# An antibody Fv against the strand face of ArsR

The binder covers a surface of short strands and neighbouring helices on ArsR, the arsenic resistance operon repressor from Actinomycetes. Charged side chains lie beside aliphatic and aromatic ones across this face. All structures and binding effects described here are computed predictions, and none is an experimental observation.

Target sequence, possibly a single domain: MVREPLGEEAAAELARMFKALSDPVRLRLLSLIASYEGGEACVCDLTGPFDVSQPTISHHLKVLREAGLVGSERRGTWVYYWVLPAALAKLSALLQAGAVPAGAVPAGAGAVPAEAGA

Starting Fv: VH: EVQLVQSGAEVKKPGESLKISCKGSGYTYTPPSSGWVRQMPGKGLEWMGLIYLRTMKPEYSPSFQGQVTISADKSITTAYLQWSSLKASDTAMYYCARGEPTIFGGMKSWGQGTLVTVSS VL: DIVMTQTPLSSPVTLGQPASISCRSSQSLLDEEDINLLSWLQQRPGQPPRLLIYEASNRASGVPDRFSGSGAGTDFTLKISRVEAEDVGVYYCMQSLEDPRTFGGGTKVEIK

Co-folded model of the target and the binder:
């Protein structure tokens, strides 16, 4: 949680991103794309590391793209993917909001904010 | 909000050169491509080609290959369409259009158009 | 080049009534990732084109829900459920599966 409460639109946007990332294959895909030199990967290179079919990988990539986590572009017959830095920055900012100074919470007050789960 | 502003209308004679521009603003991301579309008076839309802004590589429709040059200045997000020698048949409205990273295949943003008139 | 054929050429419609526009491609627009690379554009009189639908059925941001796209492979349809005065213009389909991208011939929607 950030210091200020999220508005409805920001919360809906972040929720779509977290929903897309709530899958181990999609987390690994995002990480793999980010690892490529030059910051982008051809779909042709993204299937090999996984023990699933290319149509399944393509579906996962579509979910990530529709959530706003990756950009894509068809160049000729191949599609290239890259991670959208602004999306990652929004997720990172939210996840860092869970810190509460020890002196700021009254005795017996309540729960410490939970971090968002994967 | 993304806006594409094209250079102003041009009146030219056959054989003259011309370079028109399409400047983008309001981006929170690097656009993936910038394309050009011709619309001759009273006619439909014709794809001329595009430039992939991440690679700076142009691609042309066959009927425009060698007839125009598509380029871009990545530092100010401006794309260009250029003729070395205009013909009267180049009289048309020219639109720029740009893709978006999360829209597959679609051209989300469009400029207002540049009218080019070529007459003797 | 992929040939895009639109019908009808002109669609006069009474305000509040539906309109339906057909687009057929000379080959399937389904790519290797099961995405139909078909877009619909609207061009109002004297204005630049505007993206309405991408990937055959997804509405672009800010497009009213009275616009819908459907179809797959070679046959695609744009529907306007209740035509409003601001919907007057020419509608184009566009394929982006192969270079060069190509447009349909356009369909003029007008109020009768």
């Amino acid at each position: 949680m950030v210091r200020e409460p999220l508005g409805e639109e920001a919360a809906a946007e972040l929720a779509r991103m977290f929903k897309a990332l709530s899958d181990p294959v999609r987390l690994r895909l995002l990480s793999l794309i980010a690892s490529y030199e030059g910051g982008e990967a051809c779909v042709c290179d993204l299937t090999g590391p996984f023990d699933v079919s290319q149509p399944t990988i393509s579906h996962h990539l579509k979910v990530l793209r529709e959530a706003g986590l990756v950009g894509s572009e068809r160049r000729g017959t191949w599609v290239y993917y890259w991670v959208l830095p602004a999306a990652l920055a929004k997720l990172s900012a939210l996840l860092q909001a869970g810190a509460v100074p020890a002196g700021a919470v009254p005795a017996g007050a309540g729960a410490v904010p939970a971090e968002a789960g994967a | 909000e993304v806006q594409l502003v094209q250079s102003g209308a041009e009146v030219k004679k056959p054989g003259e050169s011309l370079k028109i521009s399409c400047k983008g603003s309001g981006y929170t991301y690097t656009p993936p491509s910038s394309g050009w579309v011709r619309q001759m008076p009273g006619k439909g839309l014709e794809w001329m080609g595009l430039i992939y802004l991440r690679t700076m590589k142009p691609e042309y429709s066959p009927s425009f290959q060698g007839q125009v040059t598509i380029s871009a200045d990545k530092s100010i997000t401006t794309a260009y369409l250029q003729w070395s020698s205009l013909k009267a048949s180049d009289t048309a409205m020219y639109y720029c259009a740009r893709g978006e990273p999360t829209i597959f295949g679609g051209m989300k943003s469009w400029g207002q158009g540049t009218l080019v008139t070529v007459s003797s | 080049d992929i040939v895009m054929t639109q019908t009808p050429l002109s669609s006069p419609v009474t305000l509040g009534q539906p309109a339906s526009i057909s687009c057929r491609s000379s080959q399937s627009l389904l790519d290797e990732e099961d995405i139909n690379l078909l877009s619909w554009l609207q061009q109002r009189p004297g204005q630049p084109p505007r993206l309405l639908i991408y990937e055959a059925s997804n509405r672009a941001s800010g497009v009213p829900d009275r616009f819908s796209g459907s179809g797959a492979g070679t046959d695609f349809t744009l529907k306007i459920s209740r035509v409003e005065a601001e919907d007057v213009g020419v509608y184009y389909c566009m394929q982006s599966l192969e270079d060069p991208r190509t447009f349909g011939g356009g369909t003029k929607v007008e109020i009768k």

Binder residues are marked HC for the heavy chain or LC for the light chain, and unmarked residues belong to the target. Numbering is sequential along each chain and follows no antibody scheme.

## The strands around Glu73 and Val79

The first candidate changes HC serine 33 to lysine in CDR-H1, where the serine only grazes target Glu73. Adding this mutation should make binding weaker. The lysine forms a salt bridge and a backbone hydrogen bond with Glu73, but these may not repay the cost of desolvating and ordering a long, charged side chain.

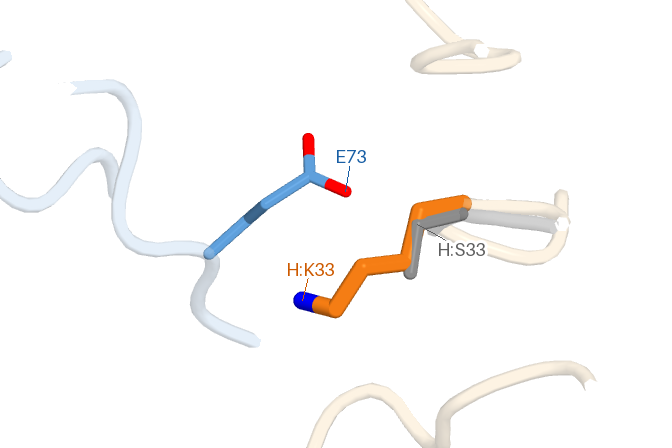
HC serine 33 to lysine beside Glu73, with the old side chain in gray, the new one in orange and target residues in blue. Here and below, any dashes link polar atoms that lie close in one sampled model; the text follows the consensus of the predictions, so the two can differ.

The next candidate combines LC glutamate 33 to leucine with LC leucine 97 to phenylalanine. The glutamate rests against Ser58 and hydrogen bonds to Tyr81, while LC Leu97 bonds to Arg74 through its backbone. In the model, the pair appears to impair binding. The Ser58 contact and backbone bond survive, but leucine cannot hydrogen bond to Tyr81. Either mutation could be responsible.

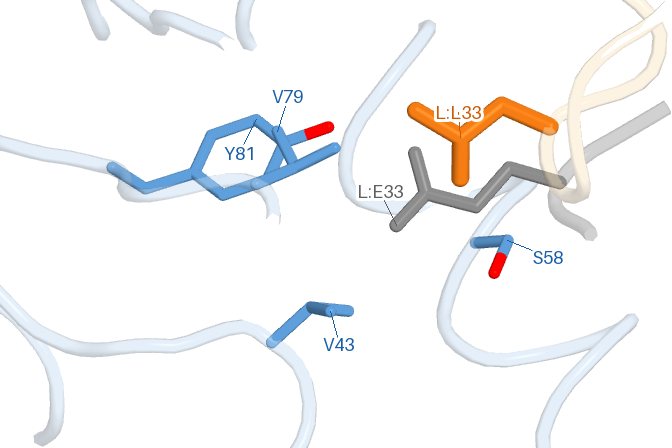
LC glutamate 33 to leucine, with target Val43, Ser58, Val79 and Tyr81.

In CDR-H3, HC phenylalanine 104 to leucine replaces a ring lying against Arg65, Ser72, Arg74 and Val79. With leucine in place, the binder is predicted to outperform the running best, and the mutation is carried forward. HC Leu104 contacts Ser72, Glu73 and Val79, and LC Glu33 gains a hydrogen bond to Ser58. The smaller hydrophobic side chain may let the Fv settle more comfortably on the strands.

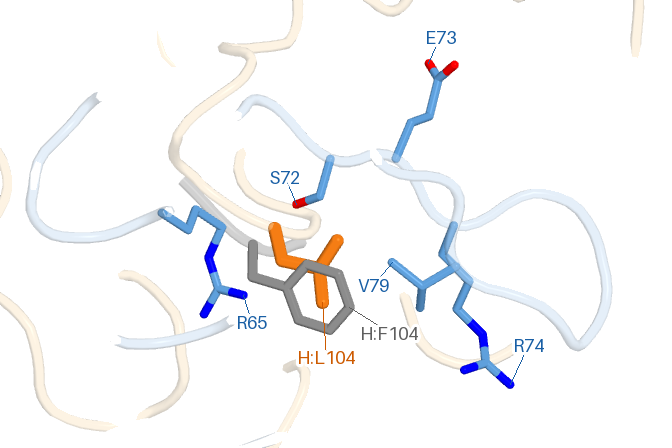
HC phenylalanine 104 to leucine, with target Arg65, Ser72, Glu73, Arg74 and Val79.

LC aspartate 31 to asparagine alters a CDR-L1 residue in marginal contact with Arg74 and Val79. As a result, predicted affinity is lost. Asparagine makes the same faint contacts, so the likely cost is the removal of negative charge near Arg74.

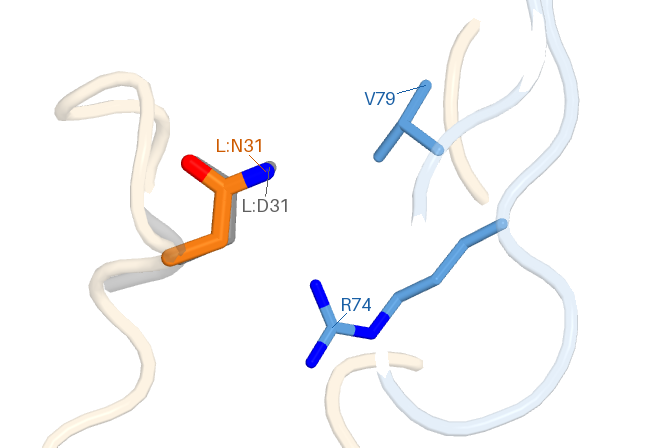
LC aspartate 31 to asparagine, with target Arg74 and Val79.

HC tyrosine 52 to histidine exchanges a CDR-H2 ring that leans on Glu73 and Arg75. If tested, this candidate should come out ahead of the running best, and it is retained. Histidine keeps both contacts and adds a hydrogen bond to Glu73, probably because its compact ring places a donor near the carboxylate. Elsewhere, HC Tyr29 gains a hydrogen bond to the Gly68 backbone.

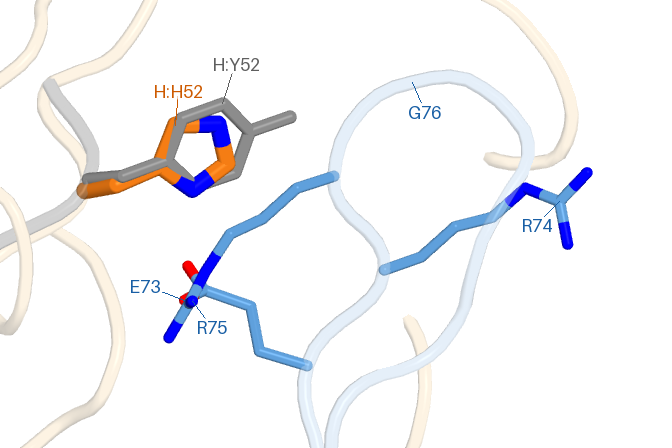
HC tyrosine 52 to histidine, with target Glu73, Arg74, Arg75 and Gly76.

## The arginines and the Leu84 edge

HC threonine 55 to aspartate is paired with LC aspartate 31 to tyrosine. In the running best, the threonine brushes Arg75 and LC Asp31 now forms a salt bridge with Arg74. When both mutations enter the binder, predicted affinity holds, and neither is kept. HC Asp55 makes a salt bridge with Arg75, while LC Tyr31 lies against Arg74 and Val79. LC positions 31 and 32 both lose their salt bridges to Arg74, so gains and losses may cancel.

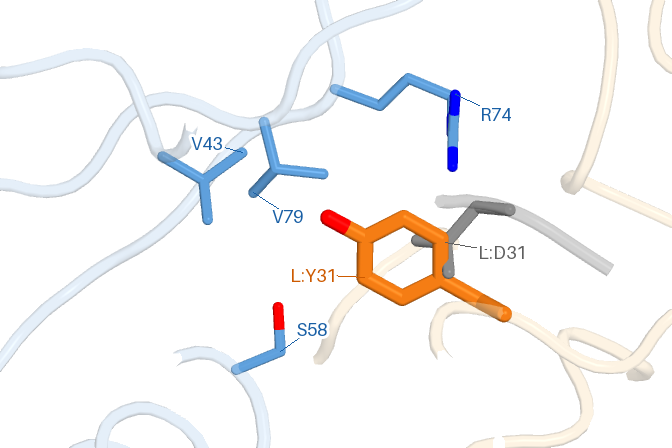
LC aspartate 31 to tyrosine, with target Val43, Ser58, Arg74 and Val79.

HC isoleucine 103 to methionine changes a CDR-H3 residue with no persistent target contact. Adding it should make binding no different, and the isoleucine stays. Methionine just reaches Arg65 and Ser72, presumably too lightly to matter.

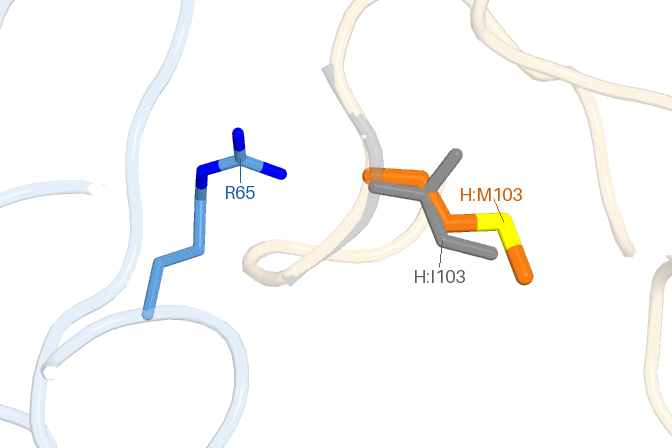
HC isoleucine 103 to methionine, with target Arg65.

HC tyrosine 29 to serine removes a CDR-H1 ring that covers Leu84 and Ala86 and bonds to the Gly68 backbone. The mutation appears to have no effect on modelled binding and is set aside. Serine scarcely reaches Leu84 and Ala86, suggesting that the tyrosine's contacts at this edge bring little net benefit.

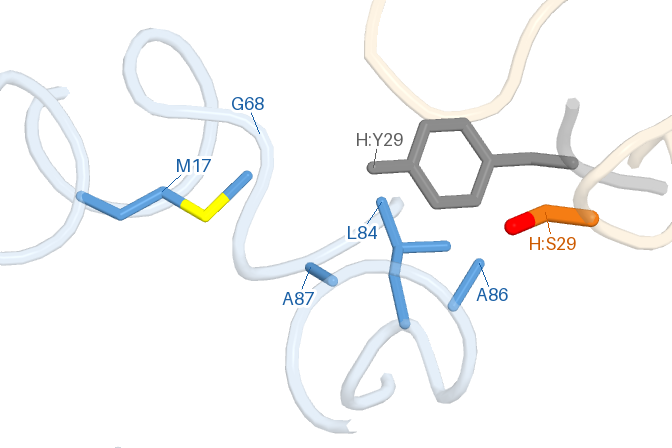
HC tyrosine 29 to serine, with target Met17, Gly68, Leu84, Ala86 and Ala87.

## The patch between Arg65 and Val79

HC leucine 104 to tyrosine comes with LC leucine 97 to serine. The former leucine sits on Ser72, Glu73 and Val79, and the latter makes the backbone bond to Arg74. With both mutations in place, the binder is expected to underperform the running best. HC Tyr104 contacts Arg65 and Val79 but leaves Ser72 and Glu73, and LC Ser97 loses the backbone bond. Either change could loosen the hold on this strand.

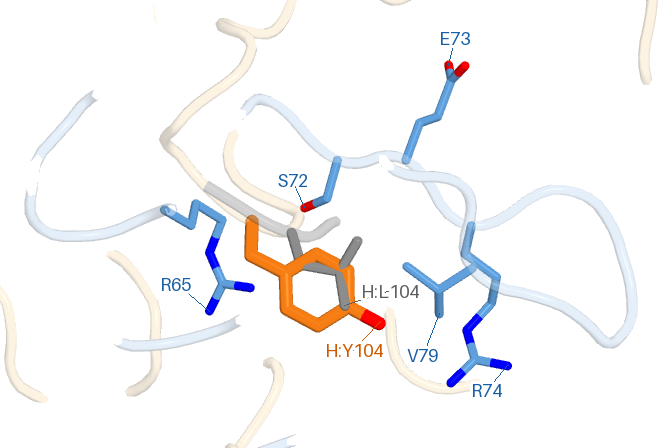
HC leucine 104 to tyrosine, with target Arg65, Ser72, Glu73, Arg74 and Val79.

LC aspartate 31 to methionine and LC leucine 37 to isoleucine both alter neighbours of Arg74, which pairs with the aspartate and rests against the leucine. As a result of these mutations, computed affinity is lost. LC Met31 touches Val79, LC Ile37 makes no lasting contact, and LC Glu32 loses its salt bridge. Depriving Arg74 of partners is a plausible cause.

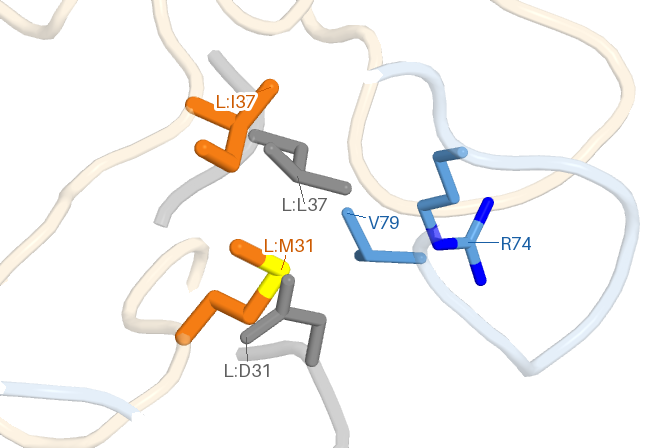
LC aspartate 31 to methionine and LC leucine 37 to isoleucine, with target Arg74 and Val79.

Another candidate joins HC leucine 104 to valine with LC aspartate 31 to tyrosine, changing the residue on Ser72, Glu73 and Val79 along with a salt bridge partner of Arg74. If tested, it should come out behind the running best. HC Val104 contacts only Arg65, while LC Tyr31 lies on Val79 and bonds to its backbone. Valine may be too short to reach the strands, although Arg74 also loses its salt bridges.

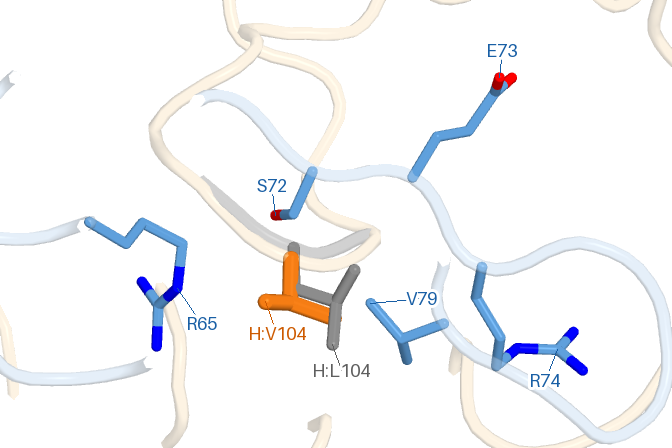
HC leucine 104 to valine, with target Arg65, Ser72, Glu73, Arg74 and Val79.

## The Ser72 backbone and the Val43 flank

HC proline 101 to methionine is combined with LC glutamate 32 to arginine. The proline touches Leu84 and shares a main-chain hydrogen bond with Ser72, and the glutamate touches Val43 and pairs with Arg74. When these mutations are introduced, predicted affinity falls sharply. HC Met101 keeps the proline's contacts and adds Gly71 and Trp82, while LC Arg32 turns to Trp78 and the Thr77 backbone. Charge reversal beside Arg74 is a likely cost, but losing the proline's rigidity could also contribute.

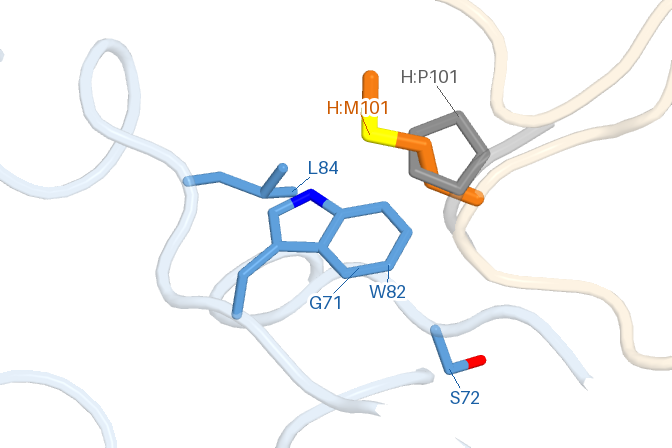
HC proline 101 to methionine, with target Gly71, Ser72, Trp82 and Leu84.

LC glutamate 33 to arginine accompanies LC leucine 97 to histidine. Here the glutamate contacts Val43 and hydrogen bonds to Ser58 and Tyr81, and the leucine backbone bonds to Arg74. Adding the pair should make binding much weaker. LC His97 preserves the backbone bond, but LC Arg33 contacts only Pro55, and LC Glu32 loses its salt bridge. A long cation may displace CDR-L1 from this basic surface, though its effect is not isolated.

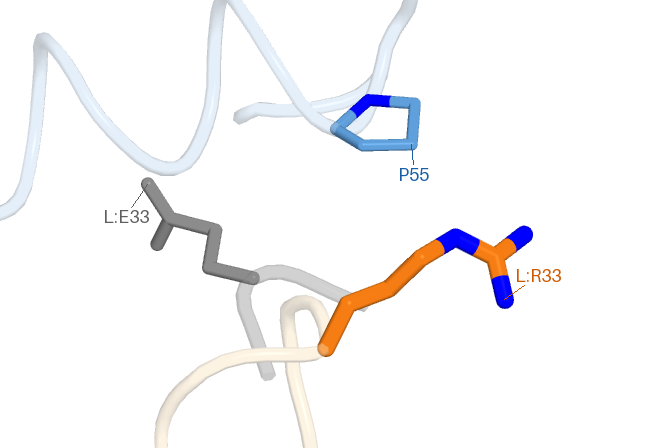
LC glutamate 33 to arginine near target Pro55, with the old binder superimposed on the new pose.

HC tyrosine 29 to serine returns alongside LC glutamate 33 to valine. The tyrosine contacts Gly68, Leu84 and Ala86, and the glutamate contacts Val43, Ser58 and Tyr81. The pair appears to improve modelled binding, and both mutations are carried forward. HC Ser29 again makes little contact, whereas LC Val33 nestles against Val43 and Val79, and LC Ile35 gains contact with Lys62. Because the serine alone is neutral, the gain probably comes from the valine, whose compact nonpolar side chain suits its new neighbours.

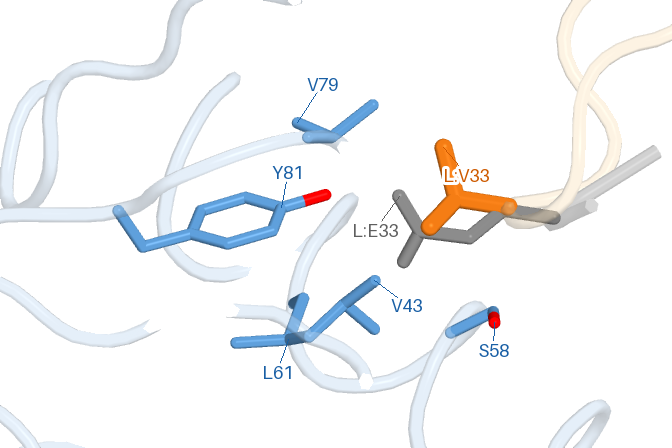
LC glutamate 33 to valine, with target Val43, Ser58, Leu61, Val79 and Tyr81.

## The neighbours of Glu73 and Arg74

HC serine 33 to threonine is paired with HC leucine 104 to valine. The serine grazes Glu73, and the leucine now spans Arg65, Ser72, Glu73 and Val79. With these mutations in place, the binder is predicted to underperform the running best. HC Thr33 presses on Glu73, but HC Val104 retains only Arg65. The same retreat occurs in the earlier valine candidate, which suggests insufficient reach, although valine is never tried alone.

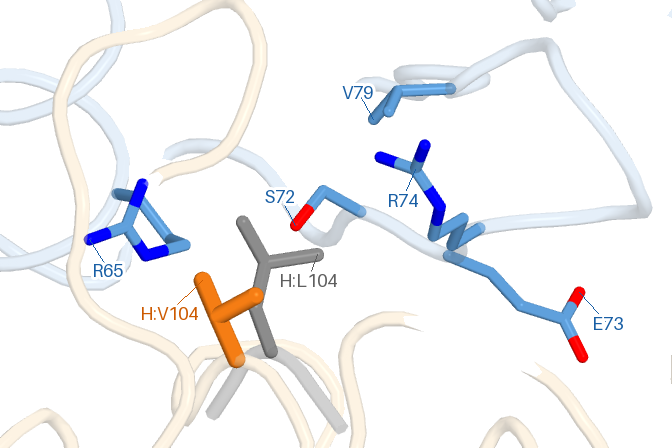
HC leucine 104 to valine, shown among target Arg65, Ser72, Glu73, Arg74 and Val79.

HC proline 32 to lysine replaces a CDR-H1 residue seated against Glu73 and Trp82. As a result, a great deal of predicted affinity is lost. Lysine keeps both contacts and adds a hydrogen bond to the Ser72 backbone, while HC Leu104 leaves Arg65. These contacts do not explain so large a loss; the proline may be needed to shape the loop.

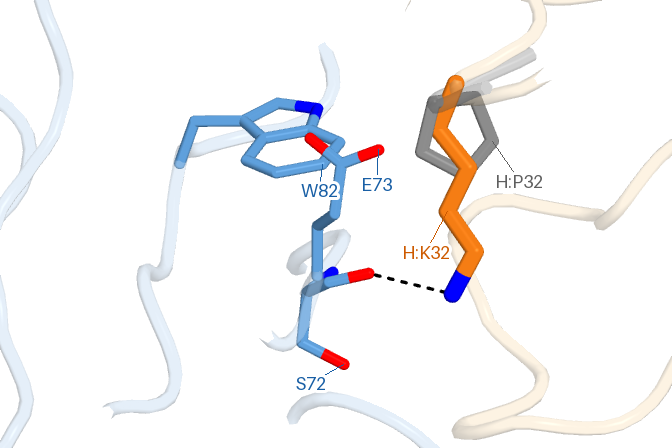
HC proline 32 to lysine, with target Ser72, Glu73 and Trp82.

LC aspartate 31 to isoleucine revisits a residue that, in this running best, only skims Arg74 and Val79. If tested, the candidate should come out behind. Isoleucine makes equally faint contacts, but neighbouring LC Glu32 loses its interactions with Gln54, Arg74 and Trp78. The aspartate may therefore help position the loop as well as supply charge.

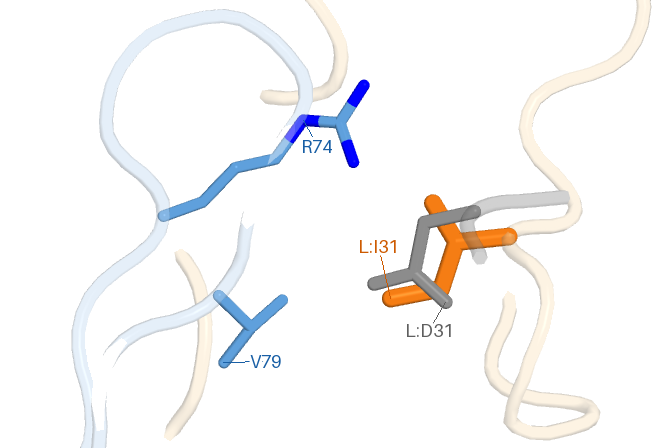
LC aspartate 31 to isoleucine, with target Arg74 and Val79.

## The interface as a whole

The best design overall carries HC tyrosine 29 to serine, HC tyrosine 52 to histidine, HC phenylalanine 104 to leucine and LC glutamate 33 to valine. It is predicted to bind far better than the starting Fv, and its interface is modelled with confidence.

Final Fv: VH: EVQLVQSGAEVKKPGESLKISCKGSGYTSTPPSSGWVRQMPGKGLEWMGLIHLRTMKPEYSPSFQGQVTISADKSITTAYLQWSSLKASDTAMYYCARGEPTILGGMKSWGQGTLVTVSS VL: DIVMTQTPLSSPVTLGQPASISCRSSQSLLDEVDINLLSWLQQRPGQPPRLLIYEASNRASGVPDRFSGSGAGTDFTLKISRVEAEDVGVYYCMQSLEDPRTFGGGTKVEIK

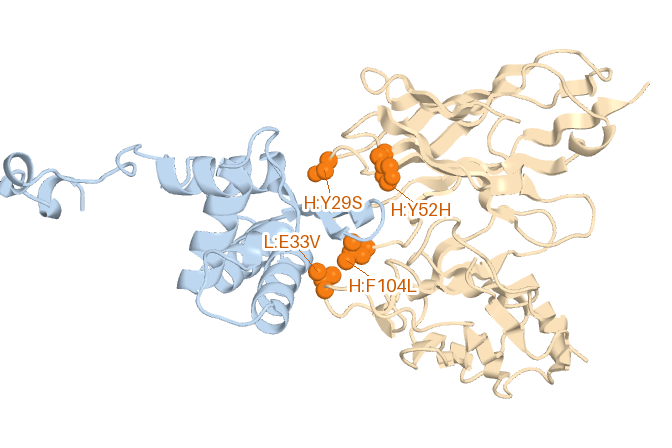
The final complex, with the target in pale blue, the binder in pale orange and side chains that differ from the start as orange spheres.

The predictions favor a binder centred on the target strand from Ser72 to Arg75. On the heavy chain, they prefer a medium-sized aliphatic residue at HC 104, where leucine reaches both that strand and Val79, and a compact hydrogen-bonding ring at HC 52 facing Glu73. They favor keeping proline at HC 32. HC Pro101 and HC Thr102 supply backbone bonds to Ser72 and Arg65. Salt bridges from HC Arg54 to Glu40 and LC Glu55 to Arg65 persist, though no mutation probes them.

On the light chain, the predictions favor acidic residues at LC 31 and 32 near Arg74, a small hydrophobic residue at LC 33 against Val43 and Val79, and retention of LC Leu97 with its backbone bond. HC 29 and HC 103 tolerate the substitutions tried. The changes to avoid are uncompensated loss of negative charge near Arg74, aromatic or shorter side chains at HC 104, and new lysines or arginines in CDR-H1 or CDR-L1, which accompany weaker predicted binding even when they make new contacts.